Biochemist: How does a nanobody grip a surface where greasy side chains lie among charged ones and exposed backbone? It has to cover the hydrocarbon without leaving polar groups unpartnered. The target is a DUF1840 domain-containing protein from Betaproteobacteria.

Target sequence: MAALVHFESRIGNLIMFRHHATQLLKIMGLSGEVPSAILPDEISVALSRAREHPSLKDSLKDENKPTNNDNNIDLNTRAKPLFDLLERAKSRNCEVMWR

Starting nanobody: QVQLVESGGGLVQAGGSLRLSCAASGAGRSLSTMTWFRQAPGKEREFVAAVSSRGSQKTYLPSVKGRFTISRDNAKNTVYLQMSSLKPEDTAVYYCGGRDFSHSRGRPSKQYWGQGTQVTVSS

This is the structural model for those sequences.
Amino acid sequence: MAALVHFESRIGNLIMFRHHATQLLKIMGLSGEVPSAILPDEISVALSRAREHPSLKDSLKDENKPTNNDNNIDLNTRAKPLFDLLERAKSRNCEVMWR
Amino acid sequence: QVQLVESGGGLVQAGGSLRLSCAASGAGRSLSTMTWFRQAPGKEREFVAAVSSRGSQKTYLPSVKGRFTISRDNAKNTVYLQMSSLKPEDTAVYYCGGRDFSHSRGRPSKQYWGQGTQVTVSS
Repeated sequence: MAALVHFESRIGNLIMFRHHATQLLKIMGLSGEVPSAILPDEISVALSRAREHPSLKDSLKDENKPTNNDNNIDLNTRAKPLFDLLERAKSRNCEVMWR
Repeated sequence: QVQLVESGGGLVQAGGSLRLSCAASGAGRSLSTMTWFRQAPGKEREFVAAVSSRGSQKTYLPSVKGRFTISRDNAKNTVYLQMSSLKPEDTAVYYCGGRDFSHSRGRPSKQYWGQGTQVTVSS
């Protein structure tokens, strides 16, 4: 598998590290498979599951410093561009695929 | 348990056509999104096409758009991939995938895979 995942749609593109992408896909209730796609009629359920997921609420704890590696991962920060893409894709009735 | 079984693969000349089928059994009802993926030797598995649970929404890998058509027959729990204008670069094992994705909160989706069917396009 590639180290990067490319989310592609006719209304926008987004690239992120594979482990961030897989994490977010699973938070949305998808399997995390790469490649794959989400169709517009699935996006509402996926976003609803993500909004309710505890991992996206963890940023409000006072311990937001990561371990001592260089990857300072804030899942909410990584999630926003993907969820914005999905919201636009839903409103435009178009799919999002990733590879 | 859910099983997906692909058929219709084979050897075909460039420019030719094939129709792949994927029959689902053991689900009790239709799966939601059904997909086709492919994997050529030495390459990563690649998304090819998807169709929504009701068949109304479809998407394709850009390199196959206009040449491949995905469809489904929910009465038979079967999804199809009609392939035309085939090229040598379409040579791969084609896998059917099915997703059980619902509004039920707290229940993770399950992805099912078939065993694959070989498509070989000779120049």

Structural biologist: Every structure and outcome here is a computed view of the interface, with no laboratory measurement behind it. Numbering runs sequentially along each chain, rather than by an antibody scheme. Substitutions always refer to the nanobody, and each trial is compared with the running best.

Biochemist: Trial 1 is Q57Y, in CDR2. What happens?

Structural biologist: It is predicted to be helpful and becomes the running best. Glutamine lay against target P40 and D41, hydrogen bonding to the D41 backbone and to N93. Tyrosine covers target L39 and P40 and bonds to E95 instead. A ring probably suits those nonpolar side chains, although nanobody S104 loses a backbone bond to target R49.

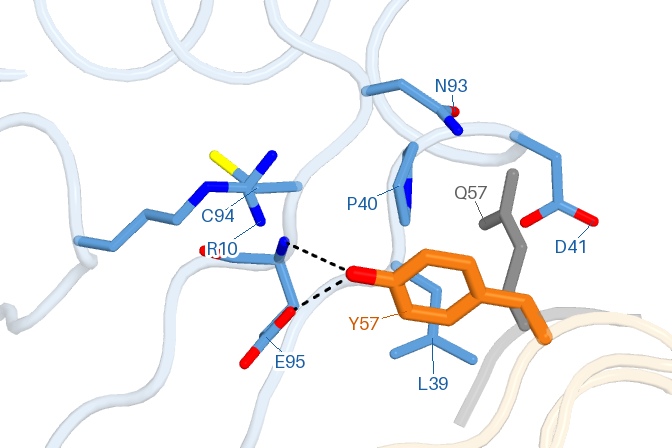
Q57Y near target L39, P40, D41, N93 and E95, with the old side chain gray, the new one orange and target residues blue. Each close-up shows one of several predicted models, with close polar atoms joined by dashes; the text follows the consensus of the predictions, so the two can differ.

Biochemist: Trial 2 makes R105P+S109G in CDR3.

Structural biologist: That gives a predicted gain, and both are kept. R105 had no stable contact, and proline only grazes target R49. S109 bonded to the backbone of target G29, whereas glycine pairs backbone to backbone with both G29 and L30. Nanobody S102 also pairs with that G29, and P108 meets target K26. The loop seems to fit more closely, though neither substitution can be credited alone.

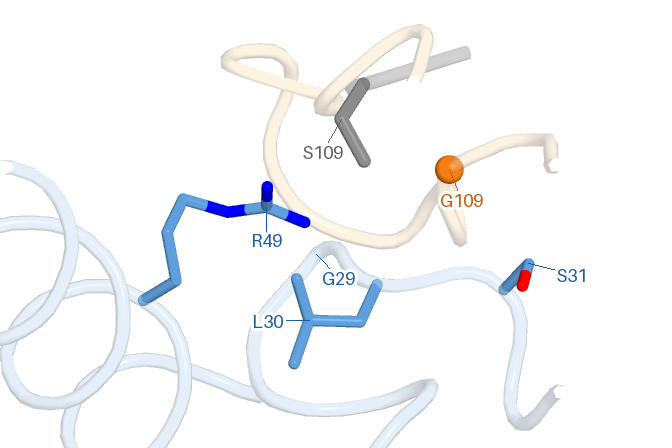
S109G beside target G29, L30, S31 and R49.

Biochemist: How about trial 3, T33S+S56R+S104N?

Structural biologist: This version is predicted to bind better, so all three carry forward. In CDR1, T33 touched target L39 and bonded to E42. Serine gives up L39 but holds E42 through both side chain and backbone. Position 56 makes no lasting contact either way, and N104 drops the backbone bond to target R49 seen in the preceding model. Framework R45 gains a salt bridge to target E33. Better pairing of these glutamates may explain the result.

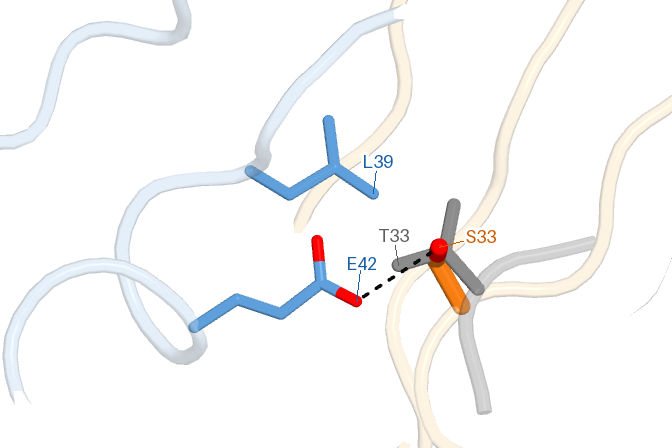
T33S with target L39 and E42.

Biochemist: Trial 4 tries S32I+Y57W+P105Q.

Structural biologist: It ranks far lower and is discarded. Isoleucine trades the S32 hydrogen bond to target E42 for contact with A37 and L39, and nanobody S33 loses its backbone bond to E42. Y57, by now resting on target P40, D41 and N93, becomes a tryptophan lying against E8, S9, R10 and M97, which suggests a shifted pose. Position 105 stays marginal. Either the lost hydroxyl or the larger ring could be responsible.

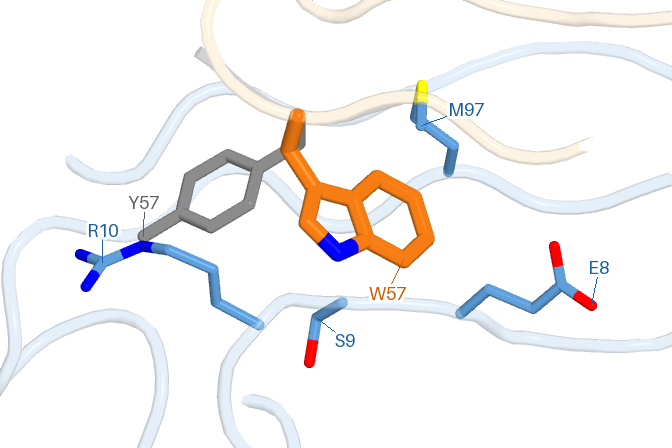
Y57W near target E8, S9, R10 and M97, with the old binder laid onto the new pose.

Biochemist: And S52D+Y57E, in trial 5?

Structural biologist: The predicted loss is large, and neither is kept. S52 sat against target L39, and Y57 against P40, D41 and N93. The variant has no reliable placement, so there are no new contacts to read. Plausibly, two carboxylates are unwelcome beside a leucine and an already acidic surface.

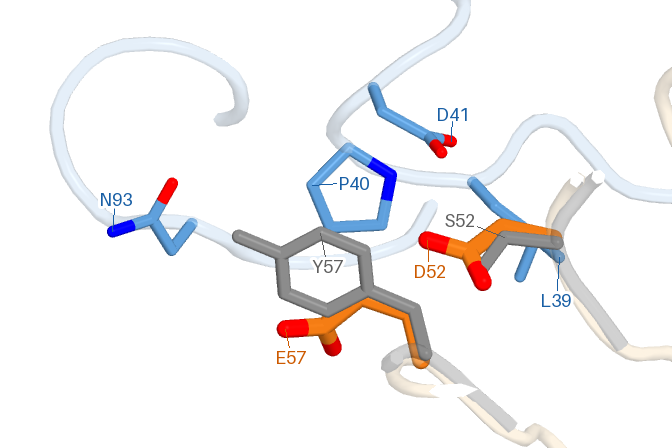
S52D+Y57E laid onto the earlier design's pose, near target L39, P40, D41 and N93.

Biochemist: Trial 6 combines S33G+T59R+G106K.

Structural biologist: It is expected to be a much weaker binder, so the running best stands. Glycine at 33 keeps only the backbone bond to target E42. T59, in CDR2, touched target L39 and bonded to E95, while arginine forms a salt bridge with E95 but leaves L39. K106 finds no partner, and framework F47 lifts off target S36 and A37. A new salt bridge apparently cannot offset everything given up.

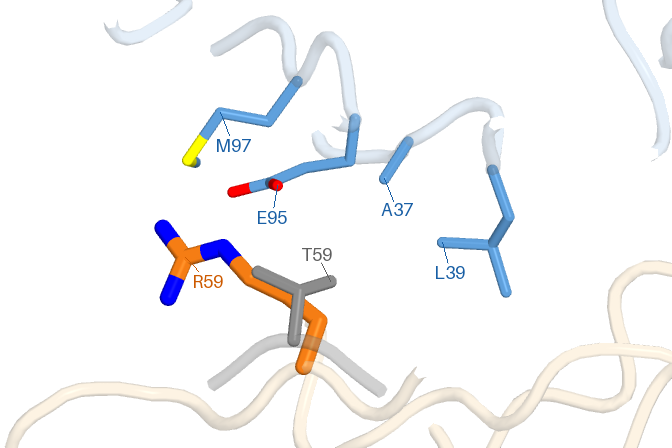
T59R among target A37, L39, E95 and M97.

Biochemist: What does Y57F+N104D do in trial 7?

Structural biologist: The pair is predicted to be harmless, but brings no gain and is not adopted. Phenylalanine covers the same target P40, D41 and N93 without tyrosine's hydrogen bond to N93. Position 104 remains out of steady contact. This suggests that the ring at 57 matters more than its hydroxyl.

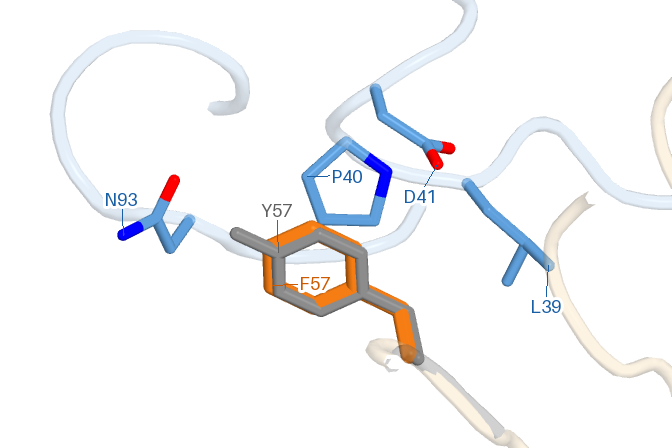
Y57F against target L39, P40, D41 and N93.

Biochemist: Trial 8 is K58T, in CDR2.

Structural biologist: It ranks about level, and lysine stays. K58 had no persistent contact, and threonine just brushes target L39. A new bond from framework E44 to the backbone of target M1 brings no evident benefit.

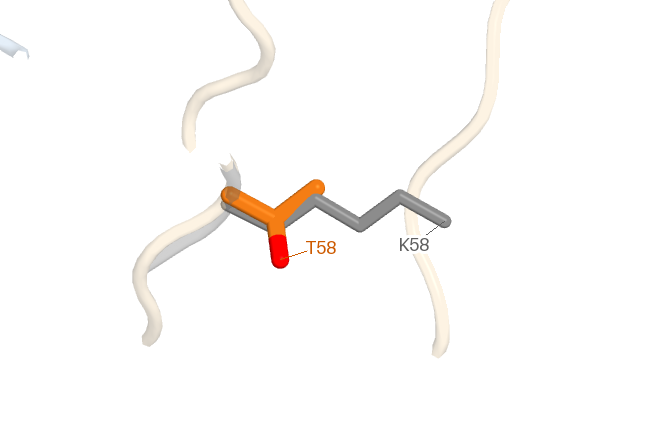
K58T, with no target residue close enough to be drawn.

Biochemist: Trial 9 pairs S32T+H103G.

Structural biologist: Predicted binding is essentially unchanged, so neither is taken up. Threonine preserves the serine's hydrogen bond to target E42, consistent with a hydroxyl being useful here. H103 had no firm contact to lose, and glycine only skims target R49.

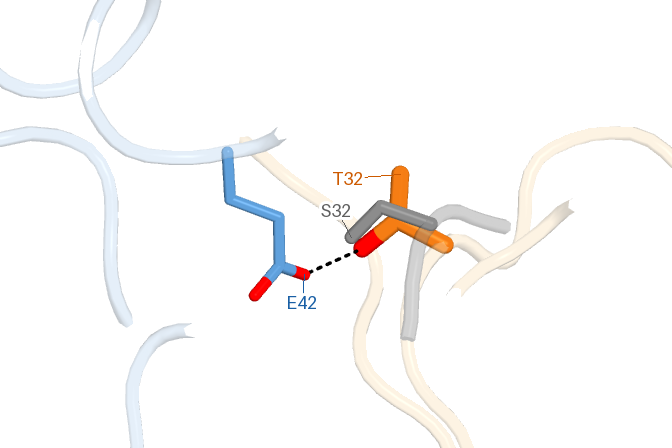
S32T beside target E42.

Biochemist: What of trial 10, T59L+R99F+F101Y?

Structural biologist: The set is predicted to be very harmful and is dropped. In CDR3, R99 formed a salt bridge with target E42 and bonded to S36 and the A37 backbone. Phenylalanine supplies none of that, merely touching target L30 and S31. L59 adds contact with target M97 but cannot bond to E95. Y101 keeps target G29, L30 and V45, exchanging E42 and A46 for R49. Losing the arginine's network is the likeliest cause, but it is not isolated.

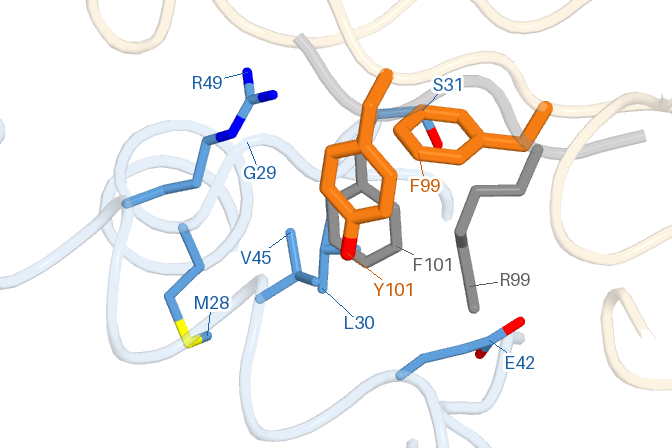
R99F+F101Y near target G29, L30, S31, E42, V45 and R49.

Biochemist: Trial 11 brings G106N+R107W+Q111M, all in CDR3.

Structural biologist: They rank much lower and are set aside. Position 106 loses its faint contact with target H53 and P54. R107 grazed target K26 and G29, whereas tryptophan bonds through its backbone to R49. Methionine abandons the contact Q111 made with target E33, and nanobody S102 no longer rests on target G29. These modest changes do not readily explain so large a drop.

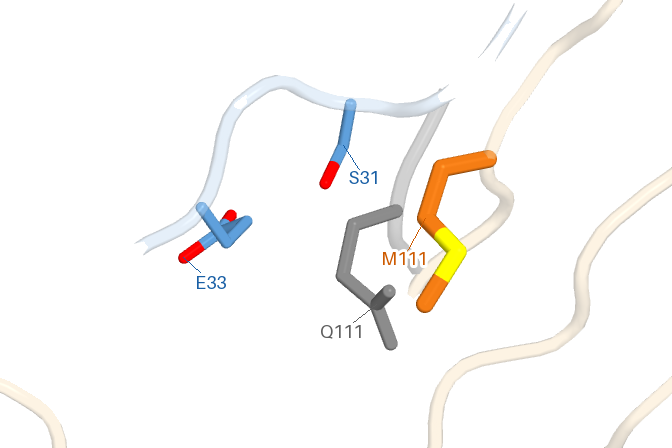
Q111M near target S31 and E33.

Biochemist: Trial 12 is F101L+G106S.

Structural biologist: Binding is predicted to be about the same, and the running best remains. Leucine still covers target G29, L30 and V45, though it misses E42 and A46, which phenylalanine reached. S106 has no stable contact. Nanobody S33 and S102 lose backbone bonds to target E42 and G29, while N104 and R107 gain them to R49. An aromatic ring at 101 seems dispensable if that core stays covered.

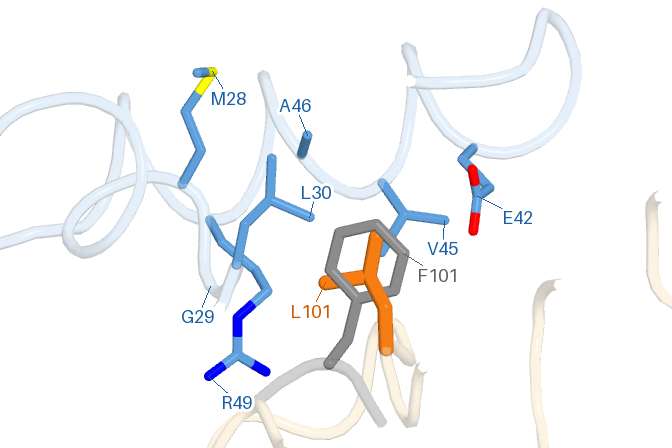
F101L among target G29, L30, E42, V45, A46 and R49.

Biochemist: And R29F, in CDR1, for trial 13?

Structural biologist: That is a predicted loss, so arginine stays. Neither side chain holds onto the target. Nanobody S102 stops resting on target G29, but that also happens in trial 12 without a penalty, so the contacts leave this result unexplained.

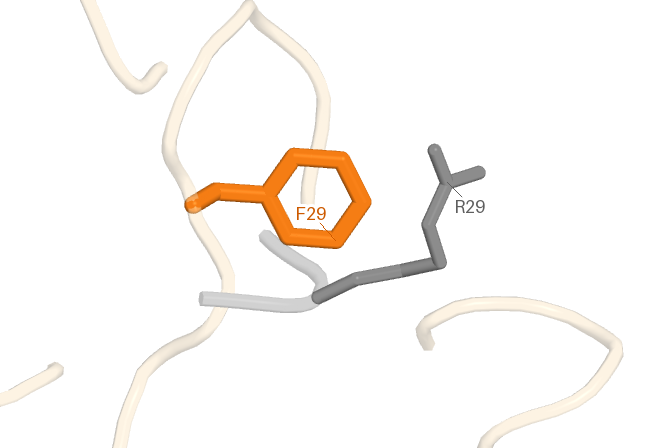
R29F with the old binder laid onto the new pose and no target residue close enough to be drawn.

Biochemist: Trial 14 makes K110I, in CDR3.

Structural biologist: Its rank hardly moves, and it is not kept. Both side chains only graze target S31, so there is probably little for a charge or a hydrophobic group to engage.

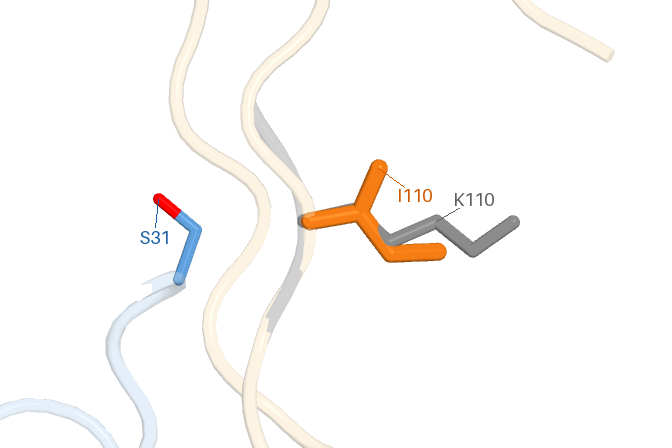
K110I near target S31.

Biochemist: Trial 15 takes H103G alone.

Structural biologist: It is predicted to be harmless, with no gain to carry forward. Again an unengaged histidine gives way to a glycine at the fringe of target R49. Together with trial 9, this implies that S32T is also roughly neutral.

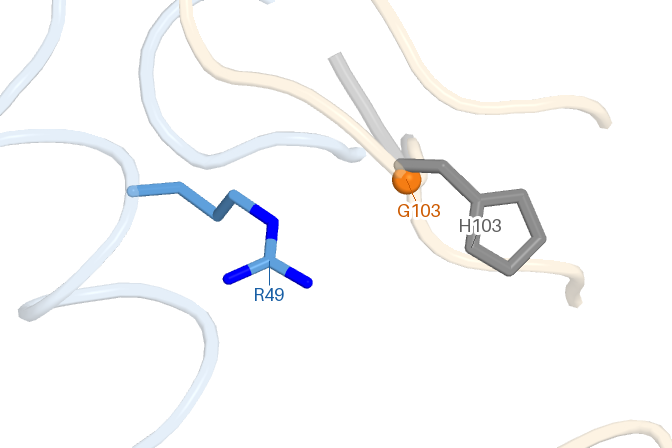
H103G near target R49.

Biochemist: How does F101V+G106M fare in trial 16?

Structural biologist: It is predicted to bind worse and is rejected. Valine scarcely reaches target G29 and L30, and loses E42, V45 and A46 altogether. M106 settles on target P54, and nanobody P105 gains a backbone bond to target H53, apparently without compensating. Given leucine's result, valine may simply be too short, though methionine could share the blame.

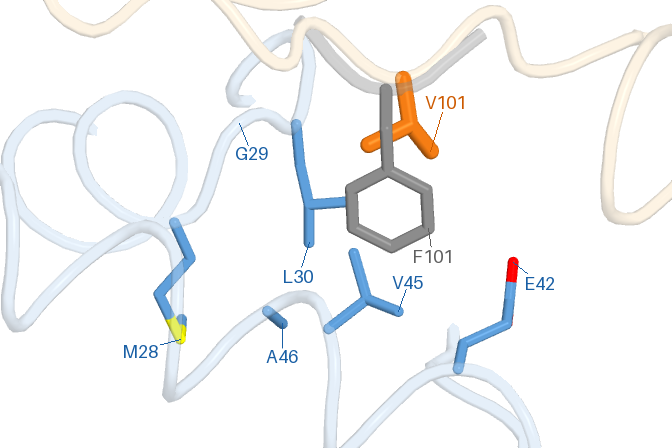
F101V near target G29, L30, E42, V45 and A46.

Biochemist: Which design is best overall?

Structural biologist: The one from trial 3, carrying T33S+S56R+Q57Y+S104N+R105P+S109G. It ranks far higher than the start, and its interface is confidently modelled.

Final nanobody: QVQLVESGGGLVQAGGSLRLSCAASGAGRSLSSMTWFRQAPGKEREFVAAVSSRGRYKTYLPSVKGRFTISRDNAKNTVYLQMSSLKPEDTAVYYCGGRDFSHNPGRPGKQYWGQGTQVTVSS

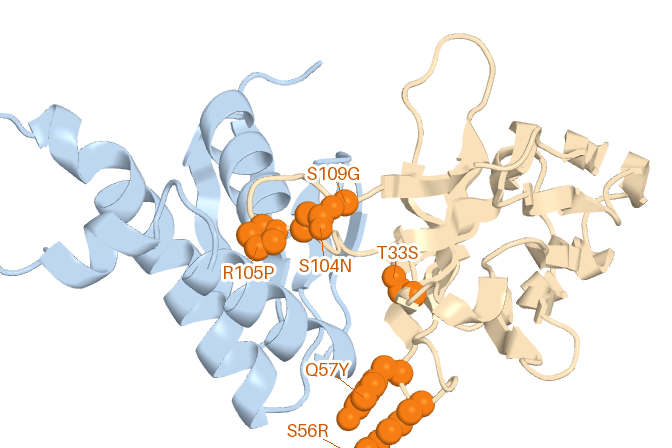
The final complex, target pale blue and binder pale orange, with side chains that differ from the start as orange spheres.

Biochemist: So what does this target want from a binder?

Structural biologist: The predictions favor surrounding target E42 with polar partners: small hydroxyl side chains at nanobody positions 32 and 33, and arginine at 99. They favor tyrosine or phenylalanine at 57 over target P40, threonine at 59 between target L39 and E95, and phenylalanine or leucine at 101 over target L30 and V45. Glycine at 109 accompanies close backbone pairing with target G29 and L30, while framework F47 covers target P35 to A37 and R45 pairs with target E33. Nanobody positions 58, 103 and 110 look tolerant.

They disfavor phenylalanine at nanobody position 29. Less certainly, because these come in combinations, they argue against acids at 52 and 57, tryptophan at 57, a short side chain at 101, and stripping target E42 of its polar partners.